Side-Chain Changes in a Minibinder Against a TNase-Like Protein

The target was a TNase-like domain-containing protein from Methanomicrobia, possibly a single domain of it.

Target sequence: MLAALVVGSCYAHPNEAKGTVKSISRGDTFVVDGVGQVRLADVVAPDVTSMDGVHSKQYALEQLLNVQVFLDMDNVTGYNPEGTTVCVVYLANPNGTPNLNRIYNRMIVDAGFARLADDGGNEFDPADWYPGENVTA

Starting minibinder sequence: QLSEEMRRRKREVRDEIQMIMYEAMLRVLDEMKRRMREARRRRGEDDEDDEEEIDYLFDLIELPAHRIFQRFDRFLDRFLDRIFGQ

Modelled complex:
Amino acid sequence: MLAALVVGSCYAHPNEAKGTVKSISRGDTFVVDGVGQVRLADVVAPDVTSMDGVHSKQYALEQLLNVQVFLDMDNVTGYNPEGTTVCVVYLANPNGTPNLNRIYNRMIVDAGFARLADDGGNEFDPADWYPGENVTA
Amino acid sequence: QLSEEMRRRKREVRDEIQMIMYEAMLRVLDEMKRRMREARRRRGEDDEDDEEEIDYLFDLIELPAHRIFQRFDRFLDRFLDRIFGQ
């Protein structure tokens, strides 16, 4: 009897969301309308006190400002509306559907404006963004 | 050895000048935002939606800043090449 009550609740995943990017502070940090501040999982952009950080922020402005994104929020840290939510961020197609092949976390690294920084404290594995490639830790 | 040191110093000077220019742009944009909000307040049109709209519009102005800096960067590179003997 009590065992049946445990099965369904432990795996609820209410942390997926979508929204329009409204404000960008760093290449890896921005505000999504209806969600709050978002930081890229396993990616680090340079601080904006350097020109590398300025260029990283400019890339984010070009790709994200006023763009609808889909968020896969980290299950370990969860939705954090009063702070920063750690996410994998997907861009939308022009028709408003998610484009699961357009992973912003990967795009900014491949463009040279951020680096991979696998944080073992979250659920995401950057290797999943590079199918068919060997990613060494 | 001297050539590598000169290239490093050239890059450092370039980055420093670029940051000065970028920060100056931000100060101008912030002042323009402040003046726009003040003008709307004097007309009694100040509300919360106006502040978000103003912030968004000025982010749009910052968006082409990269292209402006690219043109400035080409001029700066030529100038620094003459100074650092390259």

All structures were computer models, and every effect on binding was predicted from them rather than measured.

In the first step, R11K was placed in the starting design, which served as the reference, and was predicted to leave binding about where it was. Neither arginine nor lysine at this position in the binder's first helix made steady contact with the target. Elsewhere, binder F69 came to rest against target M51 and binder Q70 formed a hydrogen bond to target E62, without a net benefit. The change was not kept.

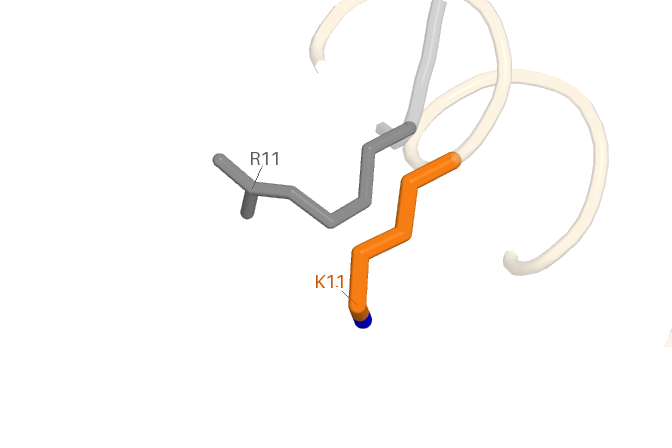
Binder change R11K, with no target residue near enough to be drawn; in the close-ups, old side chains are gray, new ones orange and target residues blue. The close-ups each come from a single predicted structure, whose polar contacts are dashed; a bond that most other predictions lack is treated as absent in the text.

L60M, within the binding region of the second helix, had a neutral influence on predicted binding. Leucine had packed against L65 in a target loop, and methionine did the same. Both are nonpolar and of similar size, which suggested that either could cover this leucine. The reference retained L60.

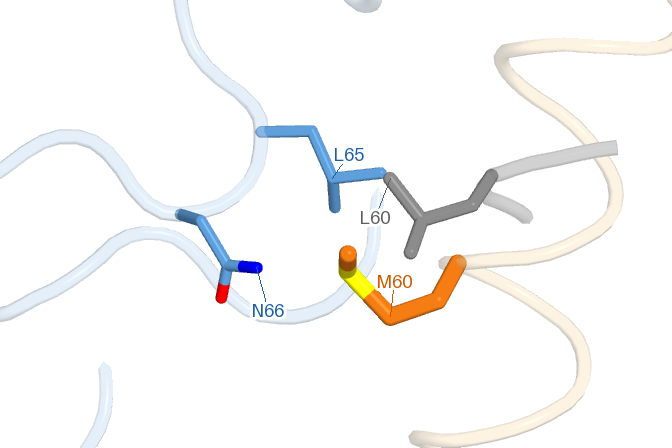
Binder change L60M beside target L65 and N66.

M19I probably left the binder holding the target less tightly, according to the model. In the first helix, M19 had lain against target T49, S50, M51 and V54, where a loop runs into a helix. With isoleucine, no reliable bound arrangement emerged. Methionine is long and flexible, whereas isoleucine branches close to the backbone and may have been unable to follow the same surface. M19 stayed.

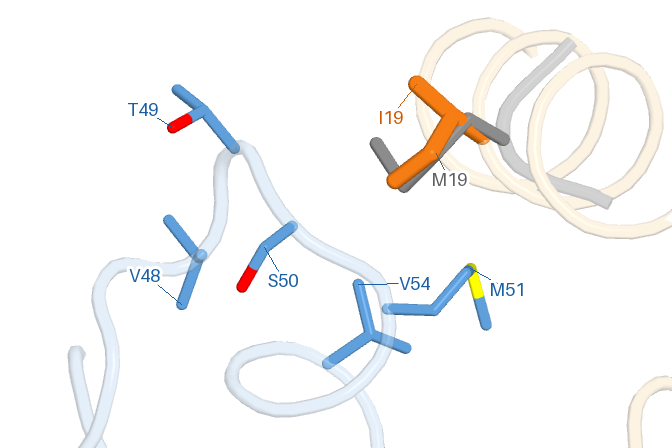
Binder change M19I with target V48, T49, S50, M51 and V54.

In the next step, the D15M variant's predicted binding fell short of the reference. D15, one helical turn from M19, had packed against target M51. A methionine might seem a natural partner for another methionine, but the variant could not be placed on the target with confidence. The site may have suited a short or polar side chain better, and aspartate was retained.

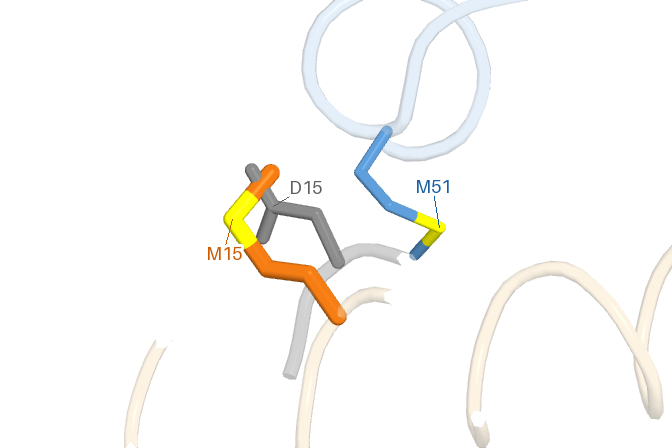
Binder change D15M next to target M51.

R11K, Q18N and Y56L, placed together in the reference, shifted predicted binding favorably. K11 just grazed target D52, and the shorter N18 preserved the contact that glutamine had made with target M51. In the second helix, Y56 had packed against target L65 and N66 and hydrogen-bonded to N66; leucine gave these up and only brushed target K22. Meanwhile, binder Y22 gained a hydrogen bond to target K57, and binder F69 settled against target M51 and Q58. R11K alone had been neutral, but the gain could not be assigned to any one change. All three were carried forward in the new reference.

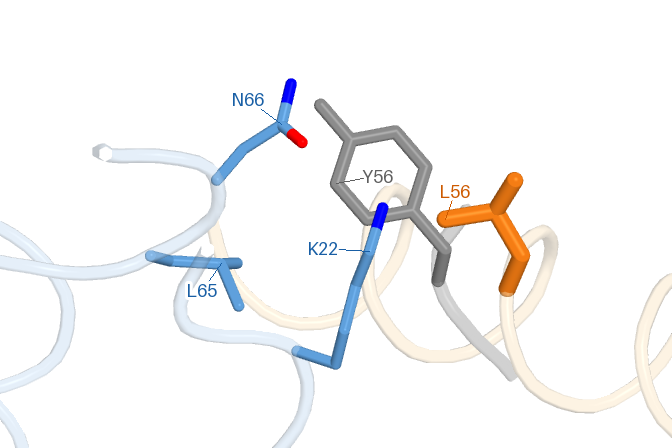
Binder change Y56L with target K22, L65 and N66.

D59V, in the part of the second helix facing the target, made little difference to predicted binding. Aspartate had only skimmed target K22, S23 and L65, whereas valine packed against K22 and L65. The added nonpolar contact may have been offset by the loss of a negative charge near the lysine. The reference kept D59.

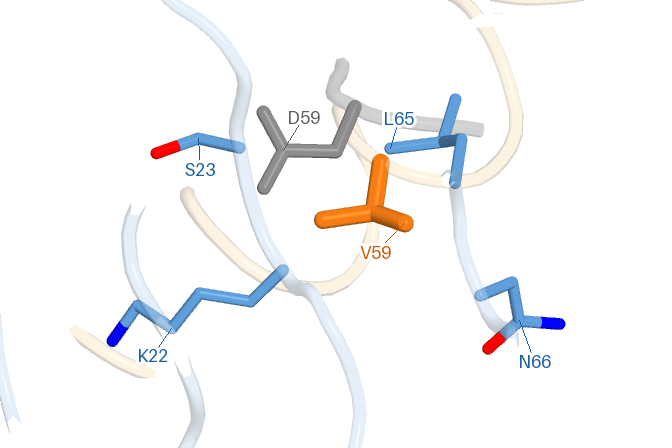
Binder change D59V with target K22, S23, L65 and N66.

D15M, now made in the updated reference, was expected to leave the binder holding the target much less tightly. Aspartate had still rested against target M51, and its replacement again left no dependable model of the complex. The same direction of effect in two backgrounds strengthened the inference that methionine did not suit this position. It was again discarded.

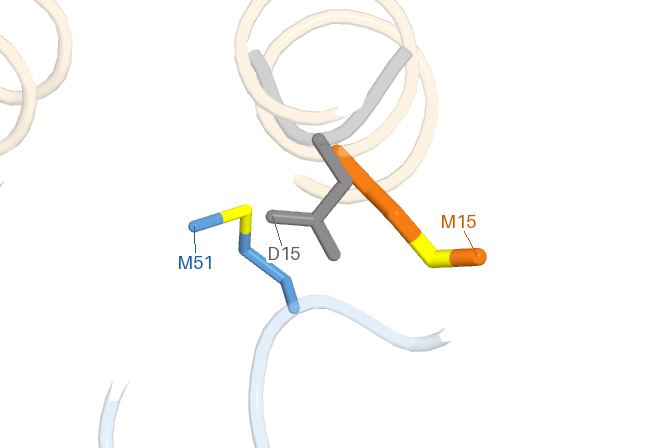
Binder change D15M in the updated reference, beside target M51.

The H66L variant outperformed the reference in predicted binding. In the second helix, H66 had hydrogen-bonded to Q58 and packed against Q58 and L61 on the target helix. Leucine kept only the packing against Q58, but contacts shifted along the binder. Binder L56 now lay against target L65, and binder D59 formed a hydrogen bond to the backbone of target I24. Binder F69 left target M51 and Q58, binder Q70 lost a hydrogen bond to target E62, and binder E52 came close to the like-charged target D33.

The benefit may therefore have come from the way the whole helix sat, since the contacts of leucine itself did not explain it. H66L became part of the reference.

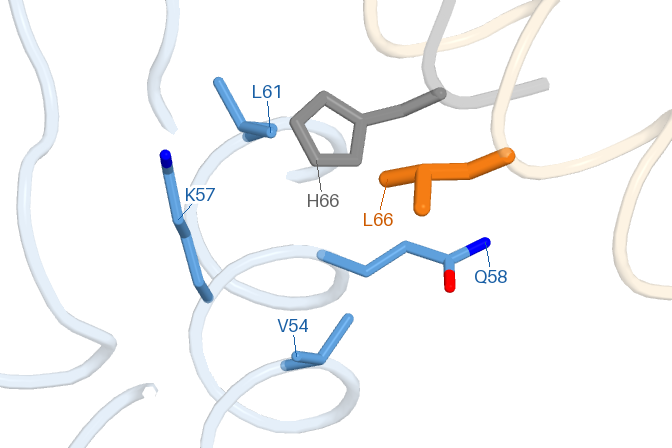
Binder change H66L with target V54, K57, Q58 and L61.

L63V, when introduced into this reference, shifted predicted binding unfavorably. L63, in the second helix, had packed against target L61 and E62. The shorter valine reached only L61, and the hydrogen bond from binder D59 to the target I24 backbone also disappeared. Leucine's reach seemed to help seat the neighboring turn of helix as well as to cover the target, and it was retained.

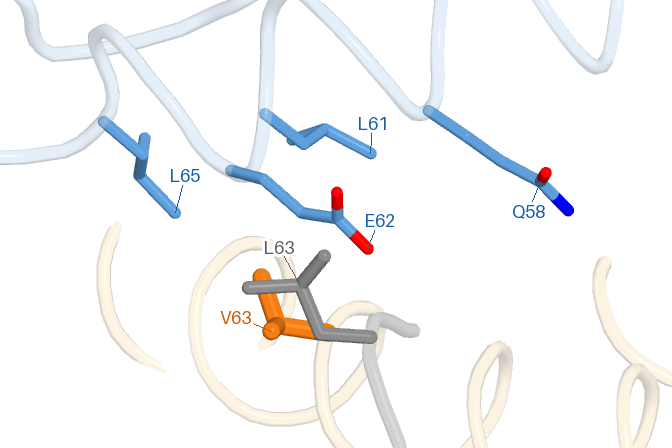
Binder change L63V with target Q58, L61, E62 and L65.

L63F, at the same place in the binding region, strongly disfavored binding in the prediction. Where leucine had fitted against target L61 and E62, the aromatic ring yielded no credible bound structure. With both a smaller and a larger nonpolar residue faring worse, the position appeared to depend on size and shape as well as hydrophobicity. L63 stayed in place.

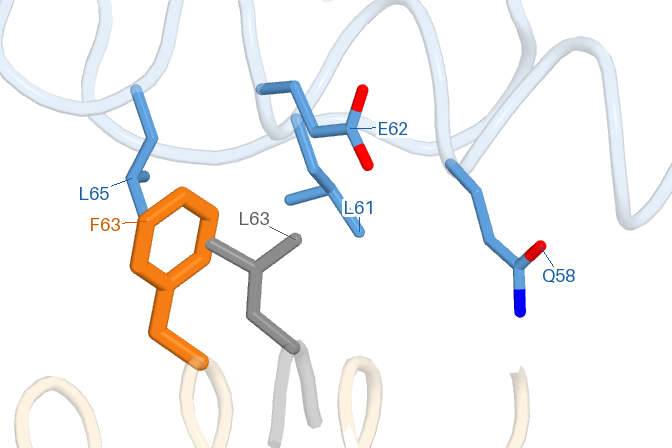
Binder change L63F with target Q58, L61, E62 and L65.

Together, D15F, Y22K and L63N probably left the binder far less tightly bound, by the model's estimate. In the reference, D15 touched target M51, Y22 packed against target V54 and hydrogen-bonded to K57, and L63 lay on target L61 and E62. The variant had no well-defined position on the target. Lysine might have been repelled by K57, asparagine offered less nonpolar surface than leucine, and phenylalanine added bulk where methionine had already fared poorly. These possibilities could not be separated, and none of the changes was kept.

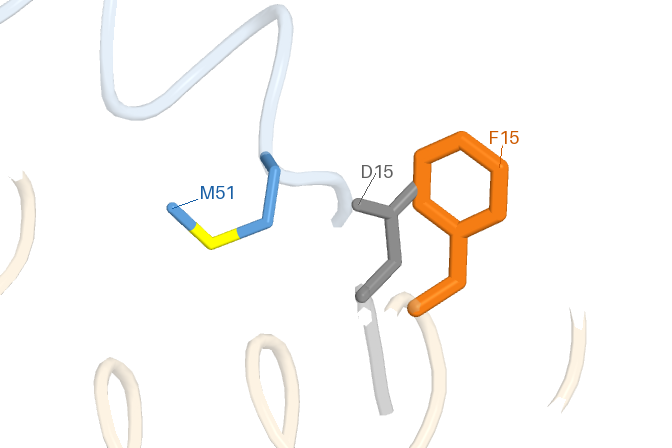
Binder change D15F beside target M51, with the variant superimposed on the reference pose.

The D59P variant's computed binding fell far below that of the reference. By this stage D59 was hydrogen-bonded to the backbone of I24, in a target strand, and packed against target L61 and L65. With proline, the model found no convincing complex. Proline cannot make that side-chain hydrogen bond and tends to distort a helix, so either effect could have contributed. Aspartate remained.

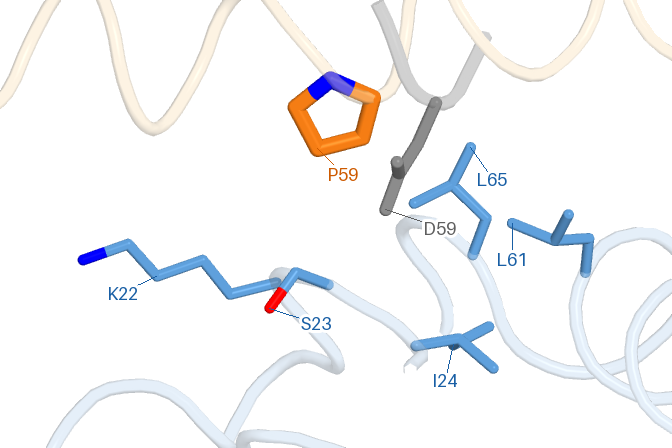
Binder change D59P with target K22, S23, I24, L61 and L65.

Placing N18M, M19Y and E62Q in the reference produced a large unfavorable shift in predicted binding. N18 had touched target M51, M19 had covered the target surface from T49 to V54, and binder E62 had formed a salt bridge with target K57 while packing against L61. None of these contacts could be followed in the variant, whose placement was uncertain. Glutamine removed the charge needed for the salt bridge, and tyrosine may have been too bulky at position 19, but no single cause was established. The set was dropped.

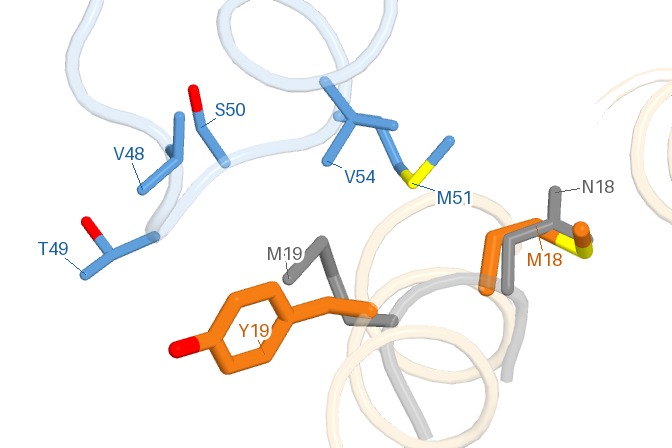
Binder changes M19Y and N18M with target V48, T49, S50, M51 and V54.

Within the binding region, D59Y was predicted to disfavor binding strongly. It replaced the small aspartate that reached the target I24 backbone with a large ring, and no trustworthy bound arrangement remained. Tyrosine is readily accommodated in helices, so crowding near target L61 and L65 or loss of the hydrogen bond was a plausible reason. The earlier tolerance of valine fitted a preference for compact side chains, although valine had been tested before that hydrogen bond appeared. D59 was kept.

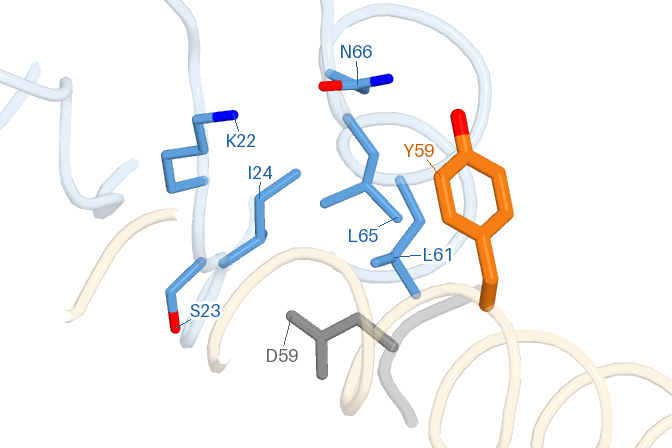
Binder change D59Y with target K22, S23, I24, L61, L65 and N66, superimposed on the reference pose.

The combination of D15W, L60V and L63K was expected to leave the binder holding the target much more weakly. The original residues had packed against target M51, L65, and the L61 and E62 pair, respectively, and the variant could not be positioned reliably. Tryptophan added considerable bulk, valine shortened the reach toward L65, and lysine put a charge beside nonpolar L61. The result agreed with the earlier sensitivity of positions 15 and 63, but said little about L60V on its own. The reference was unchanged.

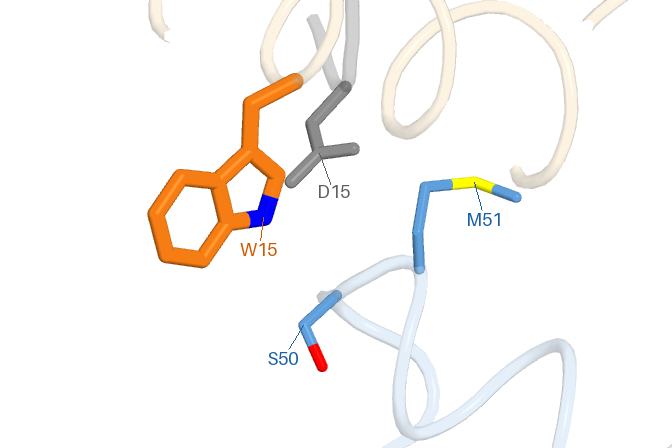
Binder change D15W with target S50 and M51, superimposed on the reference pose.

The E52L variant's predicted binding surpassed the reference by a wide margin. Near the start of the second helix, E52 had held its negative charge close to target D33. Leucine removed this pairing and packed against both D33 and target K22, whose long side chain offers nonpolar surface beneath its charged tip. Binder E53 also gained a salt bridge with target K22, and the backbone of binder L56 formed a hydrogen bond with the backbone of that lysine. Relief of repulsion probably allowed this end of the helix to settle against the target strand. E52L was carried into the reference.

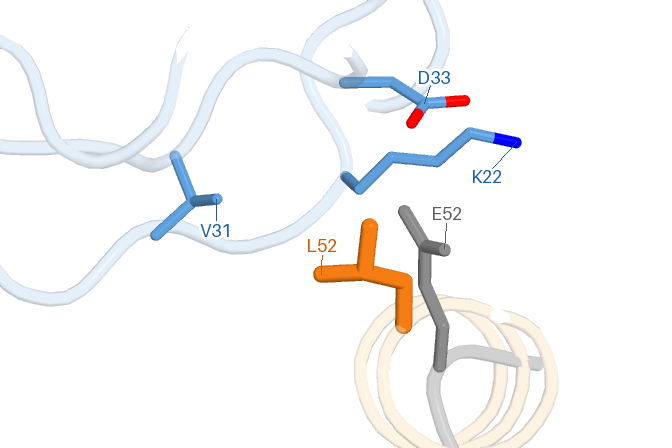
Binder change E52L with target K22, V31 and D33.

E51D, when placed in the new reference, left computed binding essentially where it was. Although binder position 51 adjoined the newly added leucine, neither glutamate nor aspartate there had a lasting contact with the target. The change preserved the charge and merely shortened a side chain outside the interface. It was not adopted.

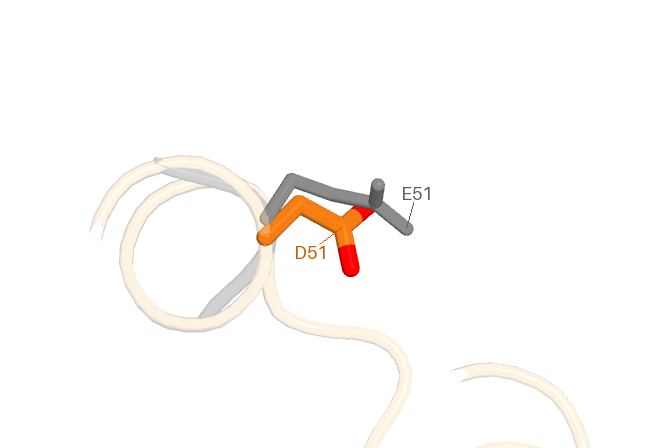
Binder change E51D, with no target residue close enough to be drawn.

Made together within the binding region, Y22H, D59H and E62M strongly disfavored predicted binding. Each replaced a residue with a polar link to the target: the hydrogen bond from Y22 to K57, the hydrogen bond from D59 to the I24 backbone, and the salt bridge from binder E62 to K57. The model gave no clear placement for the variant. Altering both partners of target K57 along with the link to the strand may have removed too much support, though the individual costs were unknown. All three original residues stayed.

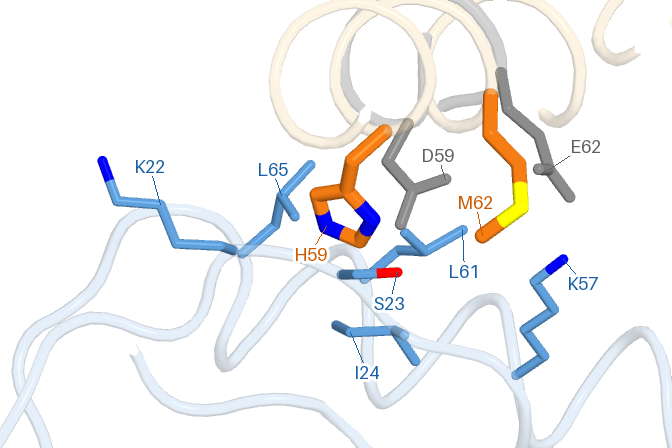
Binder changes D59H and E62M with target K22, S23, I24, K57, L61 and L65, superimposed on the reference pose.

E23R, M36L and R71Q together probably left the binder holding the target about as tightly as before, according to the model. Positions 23 and 36 in the first helix and 71 in the second made no steady target contact before or after the changes. That likely explained why even a charge reversal had so little effect. These changes were not carried forward.

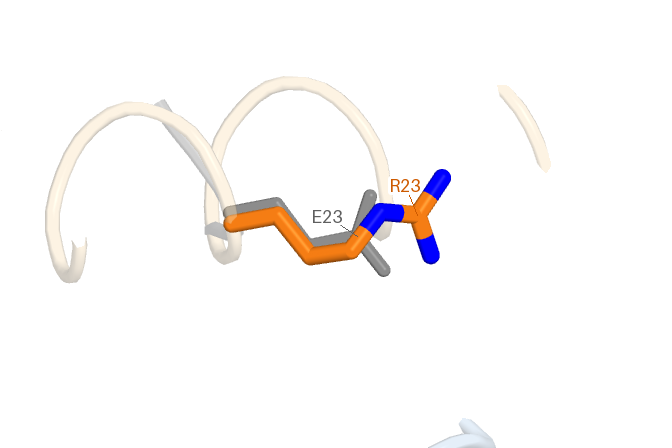
Binder change E23R, with no target residue close enough to be drawn.

The best design overall was therefore the reference obtained with E52L, which also carried R11K, Q18N, Y56L and H66L. Its interface was modelled with confidence, and its predicted binding was far better than that of the starting design.

Final minibinder sequence: QLSEEMRRRKKEVRDEINMIMYEAMLRVLDEMKRRMREARRRRGEDDEDDELEIDLLFDLIELPALRIFQRFDRFLDRFLDRIFGQ

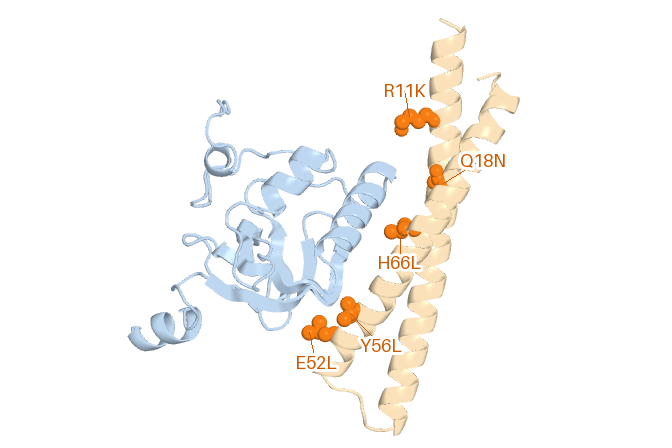
The final complex, with the target in pale blue, the binder in pale orange and side chains that differ from the start as orange spheres.

On the binder's first helix, the predictions favored a flexible methionine at position 19 over target T49, S50, M51 and V54, with the short, polar D15 and N18 beside M51. Target K57 was met by a hydrogen bond from Y22 and a salt bridge from E62 on the binder's second helix, although these two positions were changed only in combinations.

Along the second helix, the predictions favored leucine at 52 against target K22 and D33, an acidic E53 paired with K22, and a compact D59 reaching the I24 backbone. Leucine at 56 and leucine or methionine at 60 covered target L65. Leucine was also preferred at 63, against target L61 and E62, and at 66, against target Q58, which was hydrogen-bonded to binder Q70 in the final model.

The choices to avoid, by the same predictions, were a negative charge facing target D33, large nonpolar residues at binder position 15, isoleucine at 19, proline or tyrosine at 59, and valine or phenylalanine at 63. Overall, the models favored nonpolar side chains of closely matched size, held among a few well-placed polar contacts.